Client: The target is an acyl-CoA synthetase from Actinomycetes: MASREVEDAVYTHPDVAEVAVIGTPDDKWIEAITAVVVLREDAAGVTPDGLIAHVKERIAPFKVPKQVVFVDELPRNQSGKLLKRELRATL

The starting nanobody, numbered sequentially along its chain, is: DVQLVESGGGLVQPGGSLRLSCAASESLDSFRAMAWYRQGPGEQRELVAVILGESRTKYADSVKGRFTISRDNAKNMVYLLMSNLRPEDTAVYYCNRLFKGPWGQGTQVTVSS

Consultant: All structures and binding effects here are inferred by computation rather than observed.

Client: What is the impact of F31R and R32M, both in CDR1, on binding strength?

Consultant: Predicted binding strength increases. Phe31 only grazes the target's Asp72, whereas Arg31 hydrogen-bonds to the target backbone at Ala43 and Val46 and rests on Phe70. Met32 keeps Arg32's packing on target Phe70 and Val71 but gives up its Asp72 contacts. The binder's Ala33 trades its bond to Asp72 for a backbone-to-backbone bond with Phe70. Better anchoring of CDR1 may outweigh a lost salt bridge from binder Lys100 to target Glu73. This pair becomes the baseline.

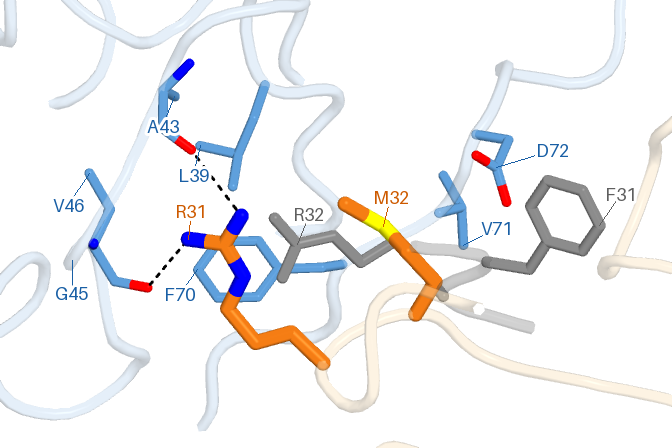
F31R and R32M near target Ala43, Val46, Phe70 and Val71, with old side chains gray, new ones orange and target residues blue. Each close-up shows one of several predicted models, with close polar atoms joined by dashes; some don't hold up in repeat predictions, and the text doesn't count them.

Client: Would the A33I, R56L, L98V mutant bind more weakly than the baseline, or more strongly?

Consultant: Far more weakly, the predictions suggest, and no reliable pose emerges. In the baseline, Ala33 bonds to the backbone of target Phe70, Arg56 in CDR2 hydrogen-bonds to target Gln67, and Leu98 in CDR3 lies against target Thr90. Branched isoleucine might crowd the backbone pairing, but the three effects cannot be separated.

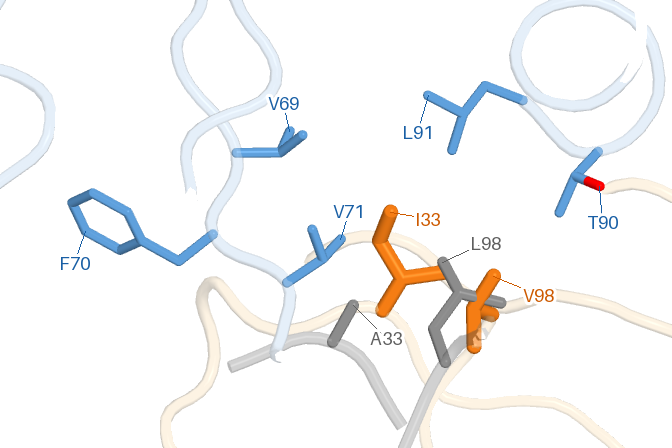
A33I and L98V near target Phe70, Val71 and Thr90.

Client: Do L52Y, R97K and L98Y make a better binder?

Consultant: No, a much worse one is predicted, with no trustworthy placement. Baseline Leu52 and Leu98 touch the target's Leu91 and Thr90, while Arg97 forms a salt bridge with its Asp72. The tyrosines add bulk and hydroxyls, and lysine keeps the charge with less reach. Any of these could matter.

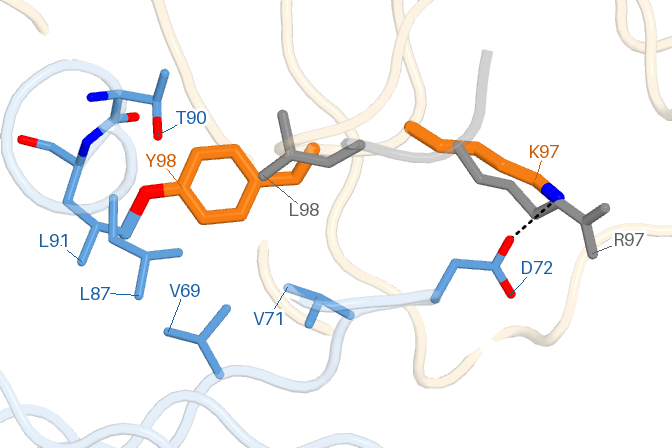
L98Y and R97K near target Asp72, Thr90 and Leu91.

Client: How do R97G, L98R and G101N, all in CDR3, affect binding?

Consultant: Computed binding strength falls sharply, and the complex is too uncertain to read. Gly97 cannot form a salt bridge with target Asp72, and Arg98 brings charge where leucine meets target Thr90; both are plausible costs. The original Gly101 only brushes target Glu73.

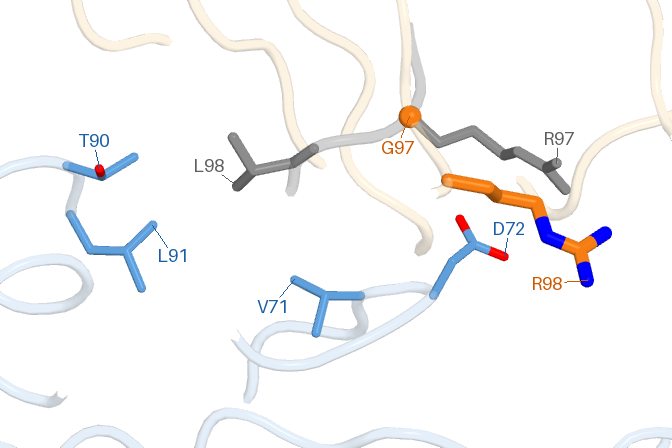
L98R and R97G near target Asp72 and Thr90, with the mutant overlaid on the baseline pose.

Client: Is the A33G, R97A mutant weaker or stronger?

Consultant: Weaker, by prediction. Gly33 preserves the backbone bond to target Phe70, but Ala97 loses the salt bridge and hardly reaches target Asp72. Binder residues 98 and 99 gain backbone bonds to target Asp72 and Glu73, apparently too little to offset the missing charge pair or glycine's added flexibility.

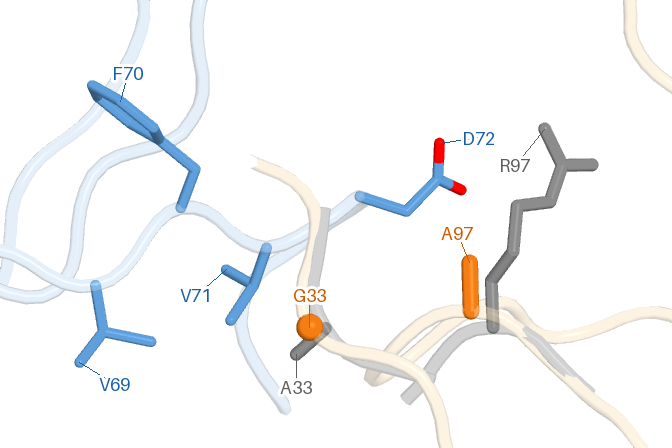
A33G and R97A near target Phe70 and Asp72.

Client: Do R31M and L98M improve the binder?

Consultant: No, it is modelled as much worse. Met31 lies against target Pro48 and Phe70 but cannot donate arginine's hydrogen bonds to Ala43 and Val46. Met98 only skims target Thr90, where leucine packs, and binder Met32 leaves target Phe70. Both loops seem to loosen, despite a new salt bridge from binder Lys100 to target Asp72.

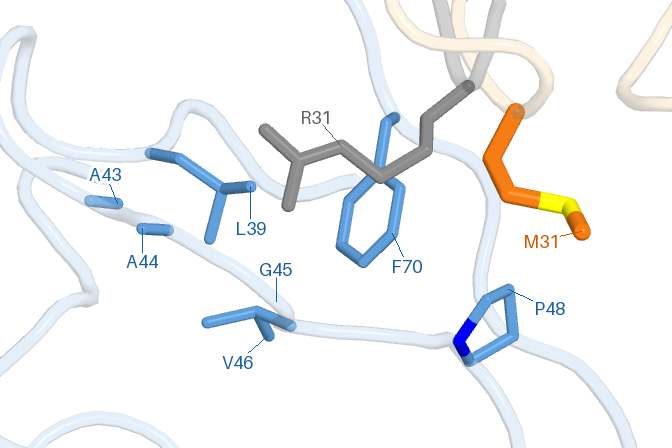
R31M near target Ala43, Val46, Pro48 and Phe70.

Client: What effect do M32G and F99P have?

Consultant: Expected binding strength drops steeply, with no dependable pose. Met32 covers target Phe70 and Val71, and Phe99 in CDR3 spans target Val71, Glu73, Pro75, Glu86, Leu87 and Thr90. Glycine and proline presumably leave much of that surface bare, and proline also constrains the backbone.

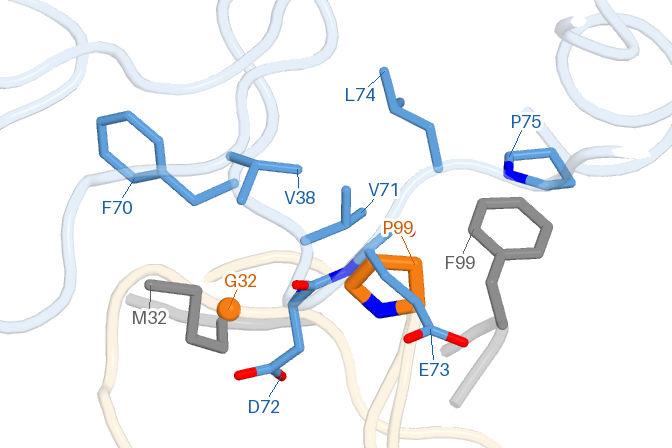
F99P and M32G near target Phe70, Val71 and Pro75, with the mutant overlaid on the baseline pose.

Client: Would M32W with R56M weaken or strengthen binding?

Consultant: Weaken it greatly, according to predictions that settle on no convincing arrangement. Rigid tryptophan may not fit where flexible Met32 meets target Phe70 and Val71. Met56 also removes the group that hydrogen-bonds to target Gln67, so the cause stays open.

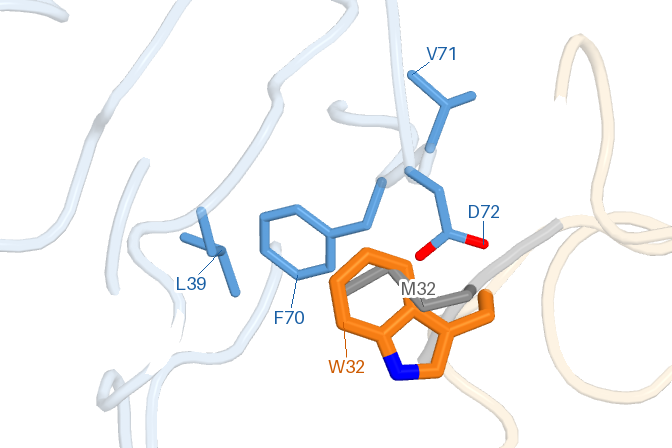
M32W near target Phe70, Val71 and Asp72.

Client: Is the binder better with M32F and A33F?

Consultant: No, its predicted binding is far poorer. Phe32 adds target Asp72 to methionine's contacts, and Phe33 reaches target Val69 and Leu91. However, the backbone bond to target Phe70 shifts from binder residue 33 to Arg31, which loses target Ala43, and binder Leu52 and Lys58 lose target Leu91. The rings seem to gain contact by displacing their neighbors.

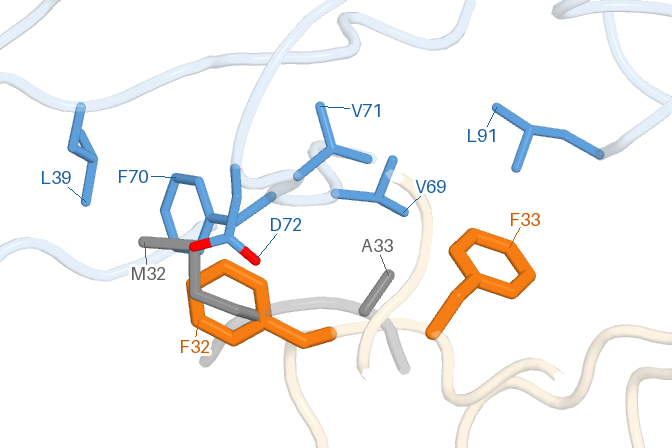
M32F and A33F near target Val69, Phe70 and Leu91.

Client: What happens to binding with R31E, A33I and R97G?

Consultant: It is predicted to weaken severely, and no credible pose remains. Glu31 cannot donate arginine's hydrogen bonds to the backbone of target Ala43 and Val46, Gly97 forfeits the charge partner for target Asp72, and Ile33 adds bulk beside target Phe70. Their shares of the loss are unknown.

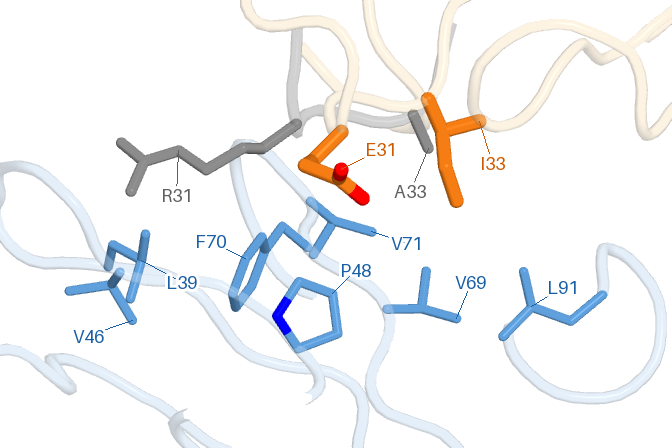
R31E and A33I near target Val46, Val69 and Phe70.

Client: Would the R31I, L52I, R56F mutant bind more weakly or more strongly?

Consultant: Much more weakly, as modelled. Ile31 loses arginine's contacts and just brushes target Asp72. Ile52 moves from target Leu91 to Val69, and Phe56 trades the bond to target Gln67 for packing on Val69 and Leu91. Binder Ala33 switches from target Phe70 back to Asp72, suggesting that CDR1 slips toward its starting position without Arg31.

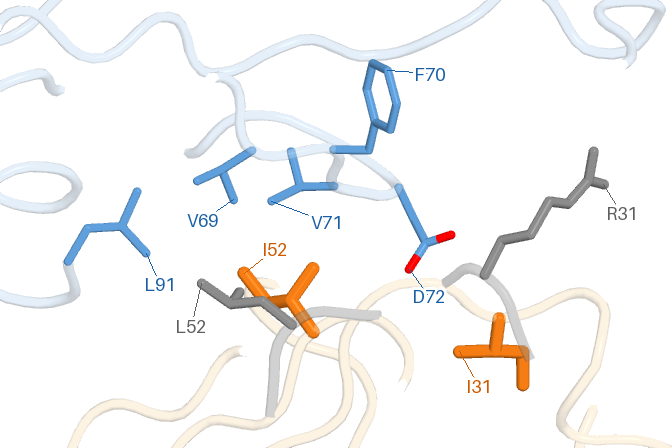
R31I and L52I near target Val69, Asp72 and Leu91, with the baseline binder overlaid on the new pose.

Client: Do L52F and R56L make a better binder?

Consultant: Yes, the predictions say they do. Phe52 keeps leucine's contact with target Leu91 and adds Val69, plausibly covering this hydrophobic patch more fully. Leu56 packs against target Gln67 in place of arginine's hydrogen bond, so that bond looks dispensable. Binder Lys100 also regains its salt bridge with target Glu73. Both mutations join the baseline.

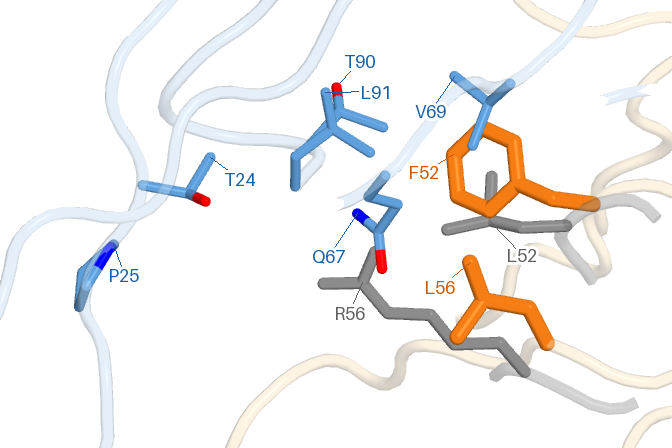
L52F and R56L near target Gln67, Val69 and Leu91.

Client: What is the impact of R31F, F99Y and K100S?

Consultant: Computed binding strength decreases greatly. Phe31 lies on target Thr47, Pro48 and Phe70 without arginine's hydrogen bonds. Tyr99 hydrogen-bonds to target Thr90 but loses Glu86, and Ser100 swaps the salt bridge with target Glu73 for a hydrogen bond to Asp72. Binder Met32 also leaves target Leu39 and Phe70, so a disturbed CDR1 may contribute.

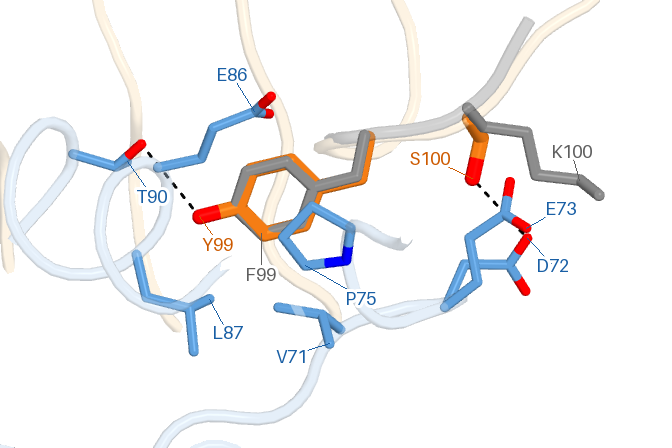
F99Y and K100S near target Asp72, Glu73, Glu86 and Thr90.

Client: Is the M32R, G53N mutant weaker or stronger?

Consultant: Weaker is the prediction. Arg32 gains a salt bridge with target Asp72 and a bond to the backbone of Leu39, but gives up methionine's packing on Leu39, Phe70 and Val71. Neither residue at CDR2 position 53 makes a lasting contact. Lost hydrophobic packing is the likelier cause, though asparagine could alter the loop.

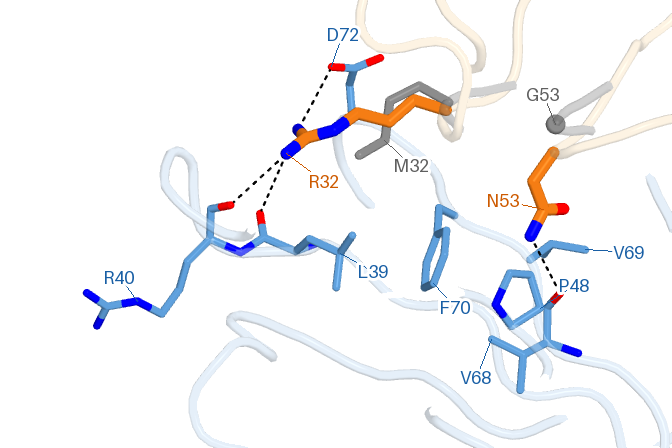
M32R and G53N near target Leu39, Phe70 and Asp72.

Client: Do F52L, L56V and F99L improve it?

Consultant: No, it is expected to bind far worse. Leu52 keeps target Val69 but loses Leu91, and Val56 scarcely reaches target Gln67. Leu99 retains target Val71 and Thr90 while losing Pro75, Glu86 and Leu87. All three side chains shrink, and they probably leave the interface underfilled.

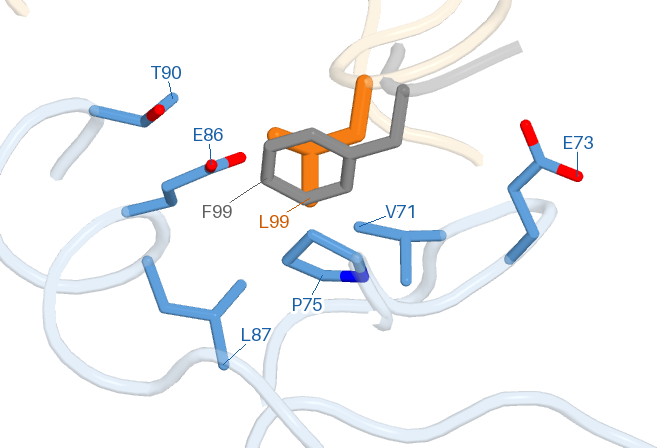
F99L near target Val71, Pro75, Leu87 and Thr90.

Client: How do K58R, K100T and G101T affect binding?

Consultant: Predicted binding strength rises. In the current baseline, Lys58 in CDR2 only grazes target Thr90 and Leu91; the longer Arg58 packs against Leu91 and hydrogen-bonds to its backbone. Thr100 stays against target Glu73 without the salt bridge, while binder Arg97 regains its own with target Asp72. Position 101 has no stable contact before or after. Arg58 is a plausible contributor, though not tested alone, and all three enter the baseline.

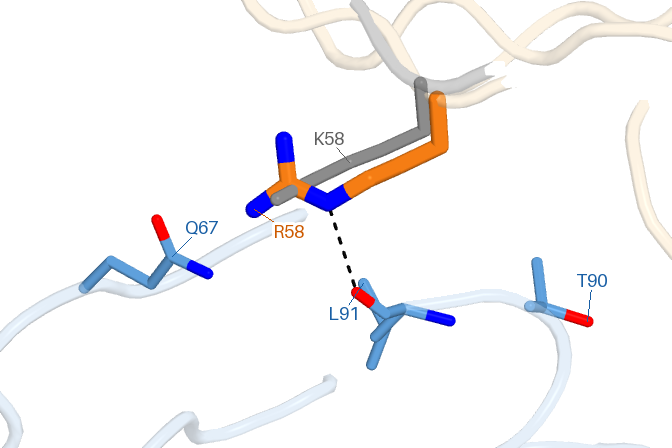
K58R near target Thr90 and Leu91.

Client: Would R31V with L98K bind more weakly or more strongly?

Consultant: Far more weakly, by prediction, and the binder cannot be placed with confidence. Valine cannot reproduce Arg31's bonds to target Ala43 and Val46, and lysine puts a charge where Leu98 meets target Thr90. Either could be costly.

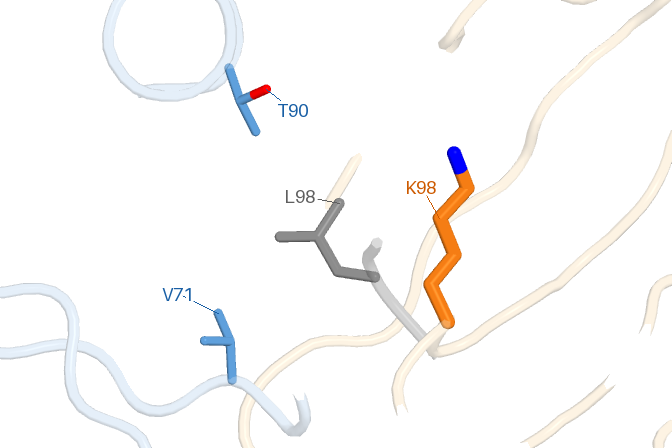
L98K near target Val71 and Thr90, with the mutant overlaid on the baseline pose.

Client: Do A33G, L56M and L98I make a better binder?

Consultant: No, a worse one is predicted. Gly33 keeps the backbone bond to target Phe70, Ile98 still packs on target Thr90, and Met56 rests on target Val69, which leucine hardly reaches. The contacts do not explain the decline.

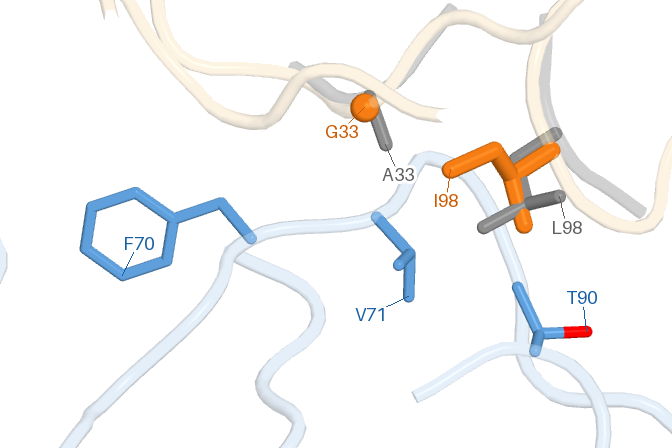
L98I and A33G near target Phe70 and Thr90.

Client: Which design is best overall?

Consultant: The one carrying F31R, R32M, L52F, R56L, K58R, K100T and G101T. It is predicted to bind far better than the start, with a confidently modelled interface: DVQLVESGGGLVQPGGSLRLSCAASESLDSRMAMAWYRQGPGEQRELVAVIFGESLTRYADSVKGRFTISRDNAKNMVYLLMSNLRPEDTAVYYCNRLFTTPWGQGTQVTVSS

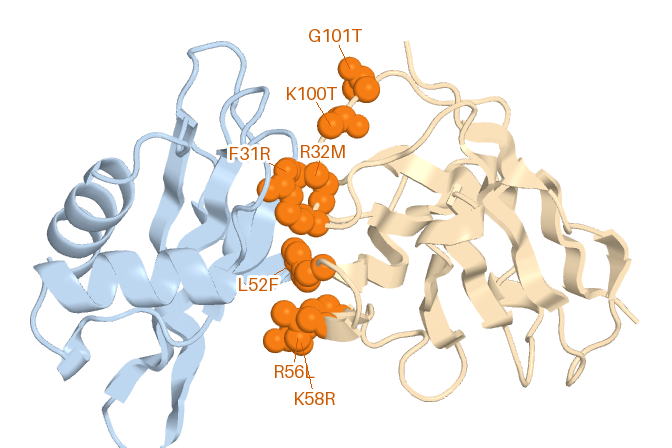
The whole final complex, with the target pale blue, the binder pale orange and side chains that differ from the start as orange spheres.

Client: What does this target want from a binder?

Consultant: The predictions favor hydrophobic cover over the target's Val69 to Val71 strand and the Leu87 to Leu91 stretch, secured by arginines. In CDR1, they favor Arg31 bonding to the target backbone at Ala43 and Val46, flexible nonpolar Met32 on target Leu39, Phe70 and Val71, and small Ala33 pairing backbones with Phe70.

In CDR2, they favor aromatic Phe52 across target Val69 and Leu91, with Arg58 bonding to Leu91. In CDR3, they favor Arg97 opposite target Asp72 and the broad ring of Phe99 reaching target Val71, Pro75 and Leu87. Binder Leu98 and framework Leu47 both sit against target Thr90. Positions 56 and 100 can do without a positive charge.

They disfavor replacing Arg31, Arg97, Leu98 or Phe99, enlarging the side chain at 33, and putting glycine, arginine or an aromatic ring at 32. Because every mutant combines mutations, these preferences are inferred from patterns across the mutants.